# Fitting a nanobody to a cytoplasmic protein from Pseudomonadota

We begin with a nanobody of 116 residues, sitting against a glycine-rich loop and the neighbouring strands of its target, a cytoplasmic protein from Pseudomonadota. The structures we discuss are generated by a model, and every effect on binding is predicted from them rather than measured.

Here is the target: MTALATDSNRVYELGDINQVPVKGSSIIYQGAAVGGHSSGYARPIQNGDKFLGFADEKIDNSGGGDGIKTVRVRKRGAILLDISGVVVGDINKSVYATDDNTFTLSDTNAVYIGQISRIDSSGVALVEFDVAALPPVLEE

And here is the starting nanobody: QVQLQESGGGLVQAGGSLRLSCAASGNTFGIVSMGWYRQAPGKEREFVAGIYLDNPNYADSVKGRFTISRDNAKNTVYLQMNSLKPEDTAVYYCAAHKYYESDDYWGQGTQVTVSS

Here is the predicted structure of the unmutated complex.
């Protein structure tokens, strides 16, 4: 394929919801942070995964193989998350997941998911996320 | 709205082979995964093999002996079962999964019996 020489009719979706195949022997609970294993199958997020969004349903694939089920995920939005010790000075800081329900401001052994847009109450932050967004540039 | 019809079951001696087929009919648009489960008497139904689009996956107990394949043009999945053991004796059920549906579709099952 080369650059276009005429119009191309593209097919579009809204882009805030995705449906991804689920890794075997997994349970993904509604509200879980979902990670992509290197094989391409979704699971409860773990270090080393690609963040795929938050599960919009429960899918129990504990008795099945890779891809026998799929899960609906929200891949962009704003979500209220429990983040221990979060304060107003943390607004705009990056948020990371260490598992499907544990969120932290440290990038140590964790997967970037988004940034704090506001503090909602003690230990609760509104986190904006978009799975297509790159994490902030870090000095390594 | 999706019907699954299994075939190919039967009686075979240990070490033999069988090939199961499962044809999907009805409203088959959006089926992305098909697979096989089995249930022996007194046991829970267990996963055997599945295929997501063209990517197969197997239970550990059947790896290297069973091969799943799919004919997309016919909406049919096959399970080639080689080196059969008495432990493989079970009713084999075909299942299919559509995008955006939580419940899977199931066939009525086909009996596989492996004699010593």
């Amino acid at each position: 394929m080369t650059a276009l020489a005429t119009d191309s009719n593209r097919v579009y979706e809204l882009g805030d919801i995705n449906q991804v195949p689920v890794k075997g022997s997994s349970i993904i609970y509604q509200g879980a942070a979902v990670g992509g294993h290197s094989s391409g199958y979704a699971r409860p997020i773990q270090n080393g995964d690609k963040f795929l969004g938050f599960a919009d349903e429960k899918i129990d694939n504990s008795g099945g193989g890779d891809g026998i089920k799929t899960v609906r995920v929200r891949k962009r939005g704003a979500i209220l998350l429990d983040i221990s010790g979060v304060v107003v000075g943390d607004i705009n800081k990056s948020v990371y997941a260490t598992d499907d329900n544990t969120f932290t401001l440290s990038d140590t052994n964790a997967v970037y998911i988004g940034q704090i847009s506001r503090i909602d109450s003690s230990g609760v932050a509104l986190v904006e996320f978009d799975v297509a967004a790159l994490p902030p540039v870090l000095e390594e | 709205q999706v019907q699954l019809q299994e075939s190919g079951g039967g009686l075979v001696q240990a070490g033999g082979s069988l090939r199961l087929s499962c044809a999907a009919s009805g409203n088959t648009f959006g089926i992305v995964s098909m697979g096989w489960y089995r249930q022996a008497p007194g046991k829970e139904r267990e996963f055997v093999a599945g295929i997501y689009l063209d990517n197969p996956n197997y239970a550990d107990s059947v790896k290297g002996r069973f091969t799943i394949s799919r004919d997309n043009a016919k909406n049919t999945v096959y399970l080639q079962m080689n080196s059969l053991k008495p432990e493989d004796t079970a009713v084999y059920y075909c299942a299919a999964h559509k995008y955006y549906e939580s419940d899977d579709y199931w066939g009525q099952g086909t009996q596989v019996t492996v004699s010593s």

Numbering is sequential along each chain, with no antibody scheme. The binder's Ser33 in CDR1, Phe47 in the framework, and Tyr52 and Asn57 in CDR2 gather around the target loop from Gly64 to Ile68. In CDR3, His97 hydrogen-bonds to target Thr70, Tyr99 and Tyr100 lean on target Gln19, and Asp104 forms a salt bridge with target Lys69.

Each round mutates the best design so far, which we call the parent sequence, and is judged against it.

## Round 1: Val32His, Asn55Asp and Ser102Gln

We start at the rim, where binder Val32 grazes target Thr70, Asn55 grazes Tyr41, and Ser102 brushes Glu57 and Lys69.

The modelled interface deteriorates sharply, and the parent sequence stays. No reliable binding pose emerges, so the contacts cannot tell us which mutation is responsible.

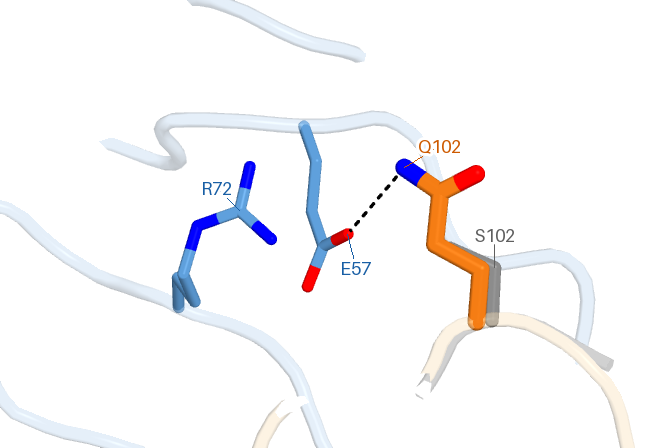
Ser102Gln, with the old side chain in gray, the new one in orange, and target Glu57 and Arg72 in blue. Dashes in these pictures mark polar contacts in a single prediction; a bond that most other predictions lack is treated as absent in the text.

## Round 2: Ser33Glu, Tyr52Asn and Tyr99Leu

Binder Ser33 hydrogen-bonds to the backbone of target Gly67 and rests on Ile68. Tyr52 covers target Pro21 and Gly67, while Tyr99 meets target Gln19.

Predicted affinity decreases greatly, and we discard the variant, whose placement is uncertain. Crowding a charge against the loop and removing aromatic surface could both contribute.

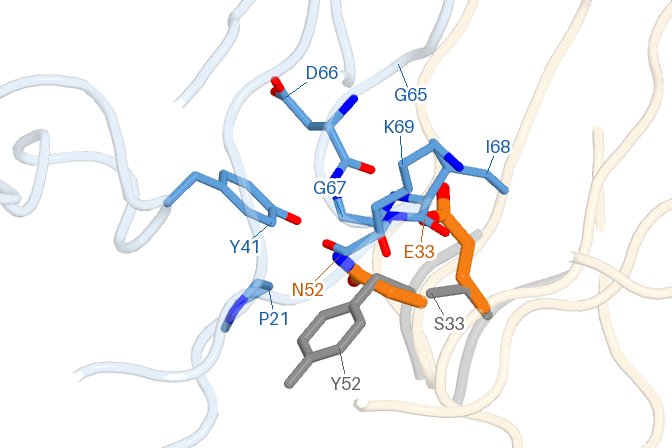
Tyr52Asn and Ser33Glu, overlaid on the earlier design's pose, near target Pro21, Gly67 and Ile68.

## Round 3: Asn57His

Binder Asn57 lies against target Gly65 and Asp66 and hydrogen-bonds to the Asp66 backbone. What does histidine do here?

It brings a large decrease in predicted affinity, so asparagine stays. The model cannot settle on a pose; perhaps the ring is too bulky to sit so near the target backbone.

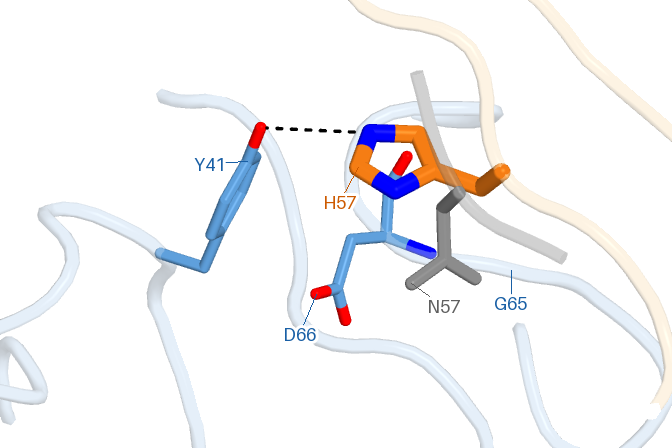
Asn57His beside target Tyr41, Gly65 and Asp66.

## Round 4: Ser102Tyr

Binder Ser102, which only skims target Glu57 and Lys69, now becomes a large aromatic residue.

Predicted affinity is essentially unchanged, and we keep serine. The tyrosine does reach target Ile59, but added packing at this edge apparently counts for little.

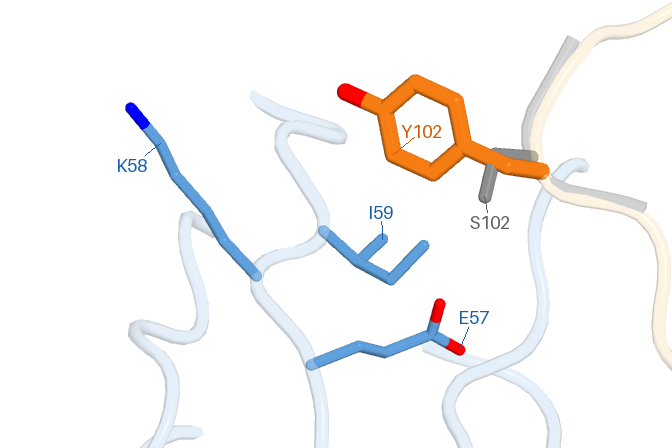
Ser102Tyr with target Glu57, Lys58 and Ile59.

## Round 5: Asn57Ser and Tyr99Asp

Both binder side chains shrink. Asn57 touches target Gly65 and bonds to the Asp66 backbone, and Tyr99 leans on target Gln19.

The modelled interface improves greatly, and this becomes the parent sequence. Ser57 gives up target Gly65 but keeps the packing and backbone bond at Asp66. Asp99 still meets target Gln19 and adds a hydrogen bond to Thr70. An easier fit at the loop, the new bond, or both may explain the gain.

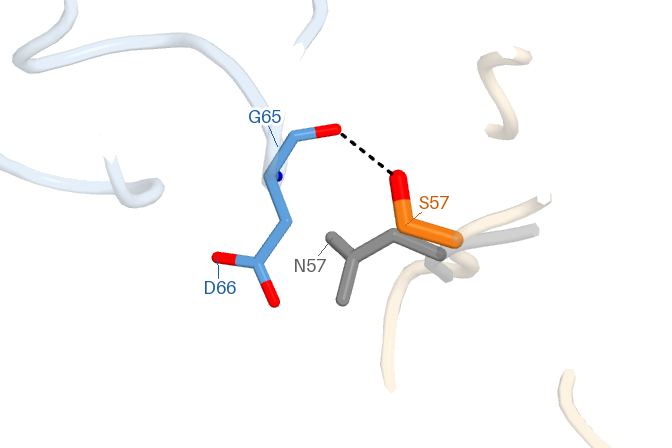
Asn57Ser next to target Gly65 and Asp66.

## Round 6: Tyr100Ser

In the new parent sequence, the ring of binder Tyr100 rests against target Gln19 and Arg72.

With serine, predicted affinity increases, and we carry the mutation forward. Ser100 hydrogen-bonds to target Gln19, which suggests that this polar patch is better served by a small bonding partner than by a broad ring.

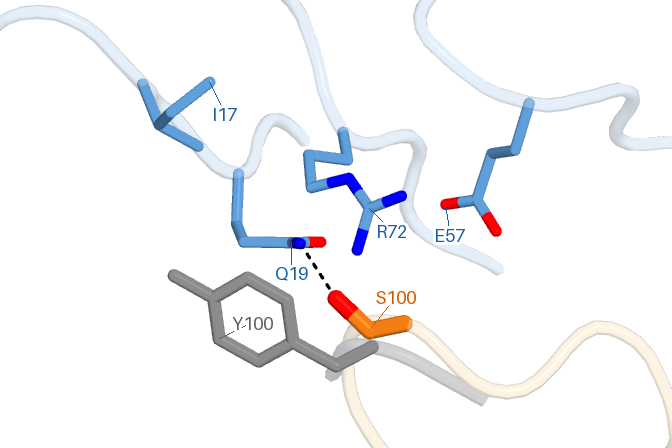
Tyr100Ser among target Ile17, Gln19, Glu57 and Arg72.

## Round 7: Asp104Thr

Binder Asp104 makes the salt bridge with target Lys69. Threonine is polar but uncharged.

The modelled interface deteriorates badly, so we retain aspartate. Thr104 hardly reaches the lysine, and the effect spreads. Binder His97 loses its packing on target Ile68 and its bond to the Thr70 backbone, while binder Ser33 shifts its backbone bond from target Gly67 to Ile68. The charge pair seems to help hold this design in register.

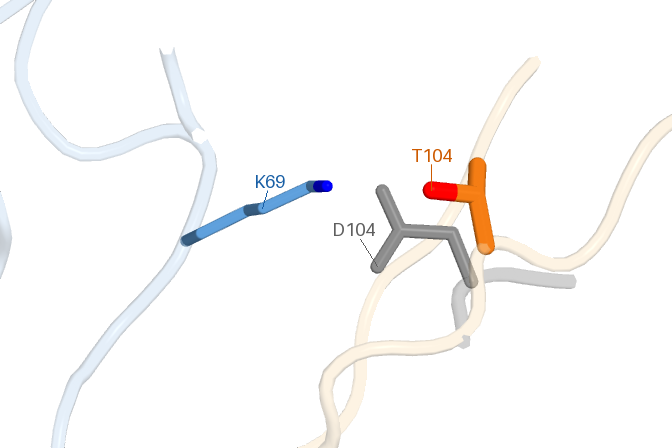
Asp104Thr and target Lys69.

## Round 8: Ser100Leu

We return to binder Ser100, hydrogen-bonded to target Gln19, and try a hydrophobic side chain.

Predicted affinity decreases, and serine stays. Leucine lies against target Gln19 and Arg72, much as tyrosine did, but its side chain cannot hydrogen-bond. Both comparisons suggest that the bond is worth more here than the packing.

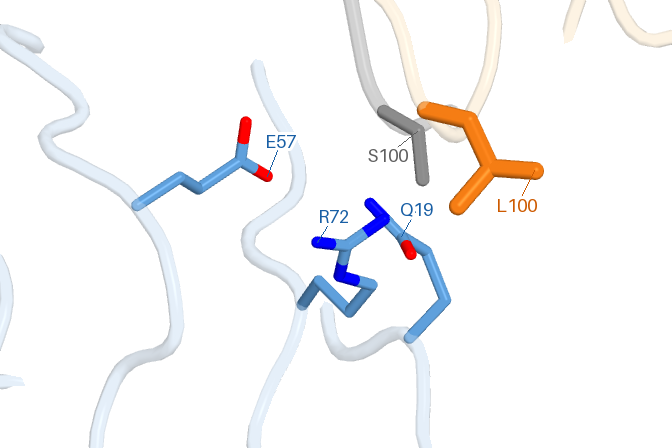
Ser100Leu with target Gln19, Glu57 and Arg72.

## Round 9: Val32Ala, Asn55Tyr and Ser102Pro

These binder positions make only glancing contacts: Val32 with target Thr70, Asn55 with target Tyr41, and Ser102 now with target Lys58, Ile59 and Lys69.

The modelled interface improves, and all three mutations enter the parent sequence. The new residues still only brush the target, with Pro102 also nearing Glu57. Elsewhere, target Ile68 gains contact with binder Phe47 and loses it with His97. Proline might steady CDR3, but the contacts do not clearly explain the gain, and no single mutation can take the credit.

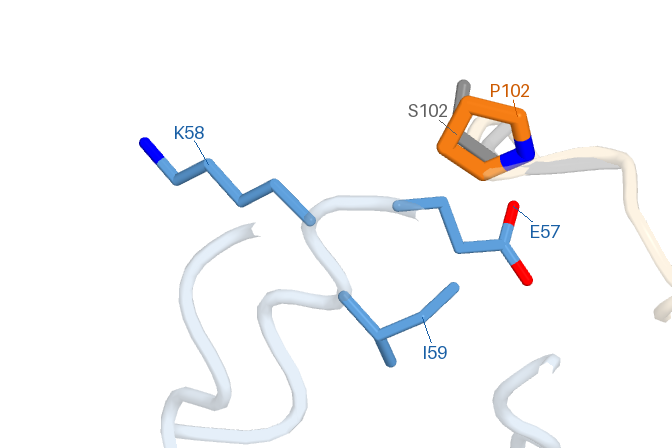
Ser102Pro alongside target Glu57, Lys58 and Ile59.

## Round 10: Ser33Thr

Binder Ser33 bonds to the backbone of target Gly67 and touches Ile68. Threonine keeps the hydroxyl and adds a methyl group.

The result is a decrease in predicted affinity, so we stay with serine. Thr33 preserves those contacts and also presses on Gly67. No lost interaction explains the outcome, though the methyl may crowd the loop.

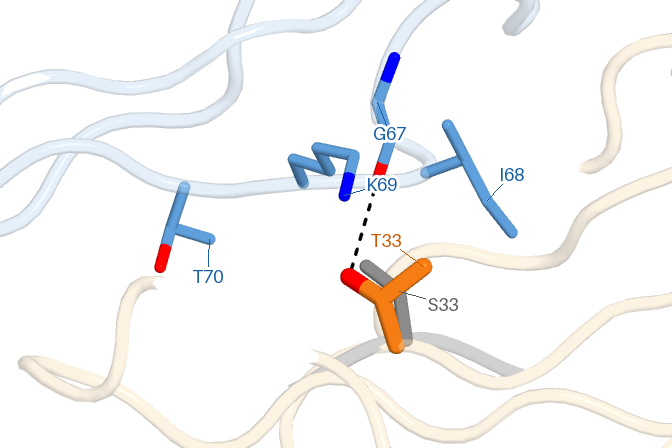
Ser33Thr against target Gly67, Ile68, Lys69 and Thr70.

## Round 11: Ser57Arg, Ser100Phe and Pro102Ala

Binder Ser57 bonds to the backbone of target Asp66, and Ser100 to target Gln19. Pro102 skims the target's Glu57 to Ile59 and Lys69.

Predicted affinity decreases steeply, leaving the parent sequence as it is. There is no trustworthy pose to inspect. Bulk in place of the two serines is a plausible cause, in line with rounds 3 and 8, but losing proline may matter too.

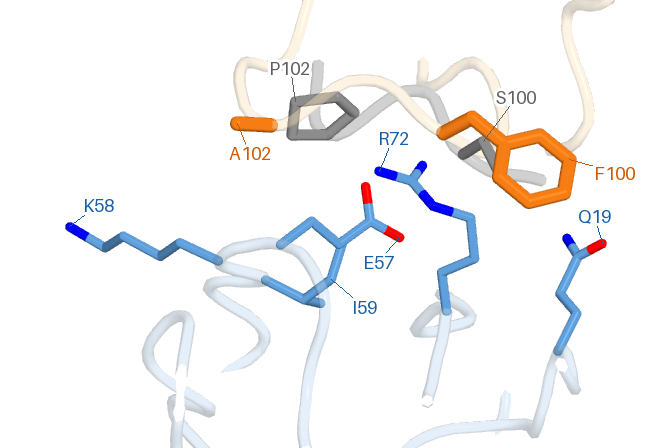
Ser100Phe and Pro102Ala near target Gln19, Glu57, Ile59 and Arg72.

## Round 12: Tyr52Glu

The ring of binder Tyr52 now spans target Pro21, Gly67 and Thr70. We exchange it for a flexible, charged side chain.

The modelled interface deteriorates severely, and tyrosine stays. The variant cannot be placed with confidence. Proline and glycine offer good surfaces for an aromatic ring, and glutamate probably cannot cover them or make up for the water it would shed.

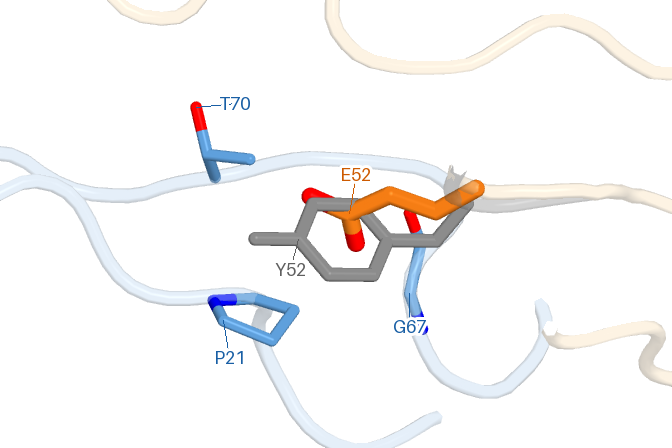
Tyr52Glu, superimposed on the earlier design's pose, with target Pro21, Gly67 and Thr70.

## Round 13: His97Leu and Asp104Trp

Binder His97 lies on target Lys69 and Thr70, bonding to both the backbone and side chain of Thr70. Asp104, in this parent sequence, only grazes target Lys69.

We see a large decrease in predicted affinity and keep neither mutation. Without a dependable pose we can only infer why: leucine cannot make histidine's side-chain hydrogen bonds, and tryptophan replaces a negative charge near the lysine with bulk.

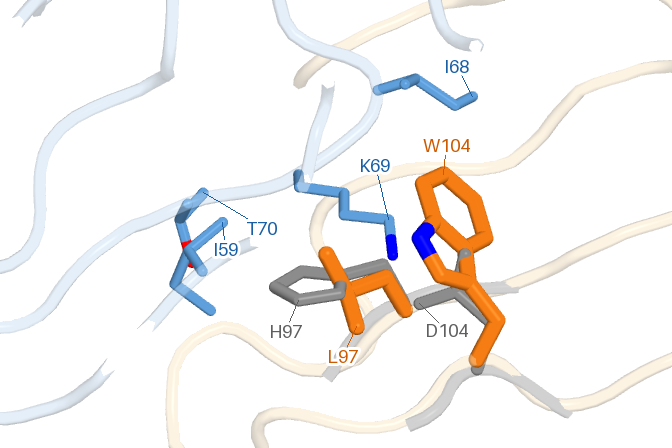
His97Leu and Asp104Trp, overlaid on the earlier design's pose, near target Ile59, Ile68, Lys69 and Thr70.

## Round 14: Gly35Ser and Asp99Lys

Binder Gly35 scarcely reaches target Ile68. Asp99 rests on target Gln19 and hydrogen-bonds to Thr70.

The modelled interface deteriorates, and the pair is dropped. Binder Ser35 and Tyr37 both now contact target Ile68, while Lys99 keeps target Gln19 but loses the bond to Thr70. That loss, or the reversed charge, may outweigh the added packing, although Ser35 could itself be unhelpful.

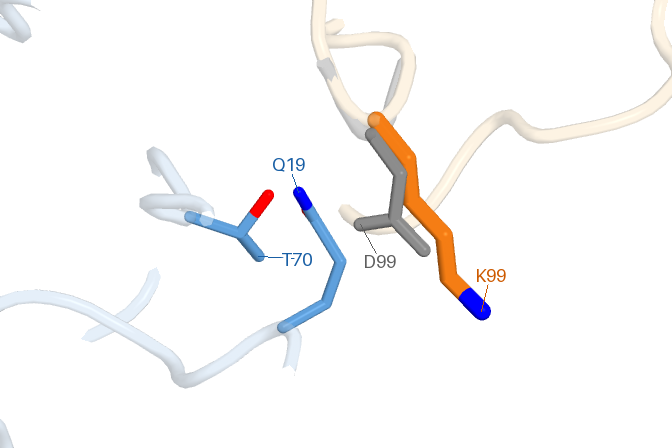
Asp99Lys beside target Gln19 and Thr70.

## Round 15: Tyr52Phe and Ser57Ala

Each mutation removes a hydroxyl from the binder. Tyr52 covers target Pro21, Gly67 and Thr70, and Ser57 bonds to the backbone of target Asp66.

Predicted affinity decreases, so both hydroxyls stay. Phe52 covers the same residues, and Ala57 still touches Asp66 but without the hydrogen bond. That bond is the likeliest explanation, though we cannot exclude a role for the tyrosine hydroxyl.

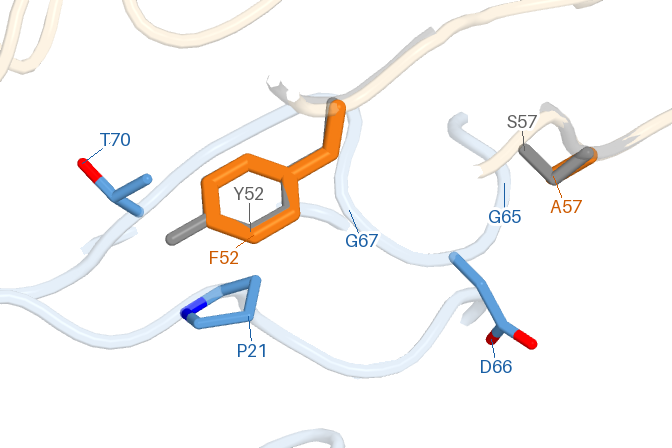
Tyr52Phe and Ser57Ala with target Pro21, Asp66, Gly67 and Thr70.

## Round 16: Gly30Asn

Binder Gly30, in CDR1, makes no consistent contact with the target.

The modelled interface holds about level, and we keep glycine. Asparagine finds no lasting partner either, presumably because this position lies outside the interface.

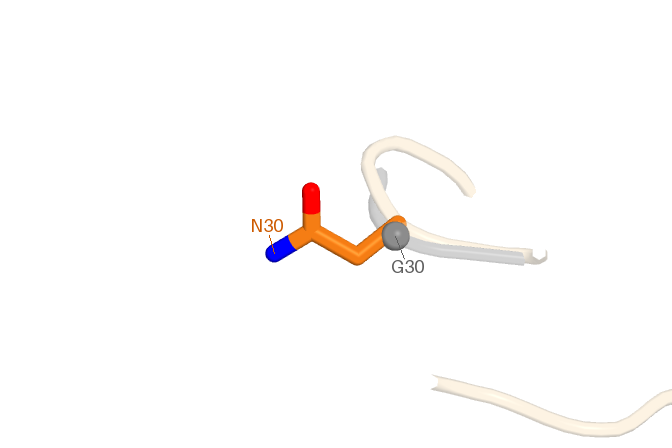
Gly30Asn, with no target residue close enough to be drawn.

## Round 17: Ser57Lys, Ser100Trp and Asp104Pro

Binder Ser57 and Ser100 hydrogen-bond to target Asp66 and Gln19, respectively, and Asp104 lightly touches target Lys69.

Predicted affinity decreases by a wide margin, and the parent sequence stands. No convincing pose is found. The large side chains may not fit where the serines sit, and proline may distort the base of CDR3, but we cannot separate these effects.

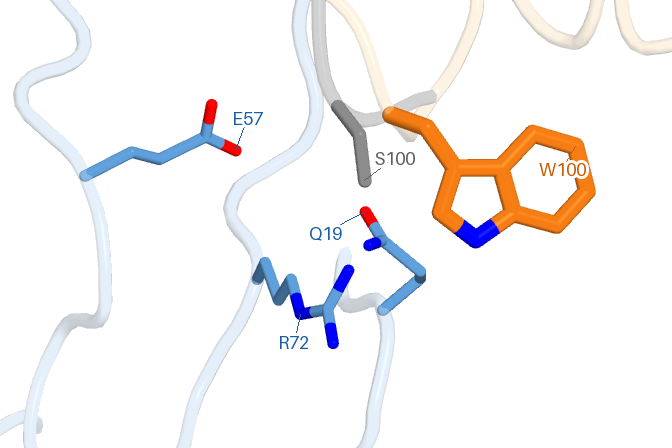
Ser100Trp, placed on the earlier design's pose, near target Gln19, Glu57 and Arg72.

## What this target wants from a binder

The best design overall is the one from round 9: QVQLQESGGGLVQAGGSLRLSCAASGNTFGIASMGWYRQAPGKEREFVAGIYLDYPSYADSVKGRFTISRDNAKNTVYLQMNSLKPEDTAVYYCAAHKDSEPDDYWGQGTQVTVSS

It carries Val32Ala, Asn55Tyr, Asn57Ser, Tyr99Asp, Tyr100Ser and Ser102Pro. Its interface is modelled with confidence, and its predicted affinity is far above that of the starting design.

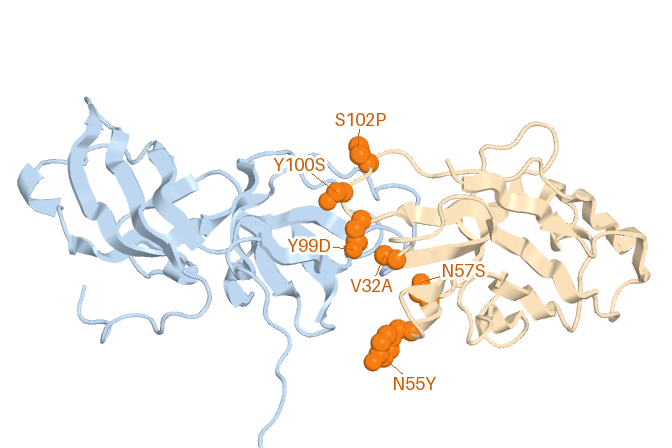
The whole final complex, with the target in pale blue, the binder in pale orange, and side chains that differ from the start as orange spheres.

The predictions favor small polar side chains that meet the target loop at its backbone: binder Ser33 at Gly67 and Ser57 at Asp66. Beside them they favor aromatic cover, with binder Tyr52 over target Pro21, Gly67 and Thr70. Binder Phe47 also lies along the loop, though it is never mutated here.

Along the target's strands, the predictions favor hydrogen bonds, from binder His97 and Asp99 to Thr70 and from Ser100 to Gln19. Binder Asp104 is worth keeping near target Lys69, even though that contact is faint in the best design. The evidence is cleanest at positions 33, 52, 57, 100 and 104, which are each mutated alone. There appears to be more freedom at 30 and 102.

What the predictions discourage is extra bulk at binder positions 33, 57 and 100, a negative charge in place of the ring at 52, and giving up a well-placed hydrogen bond for more packing.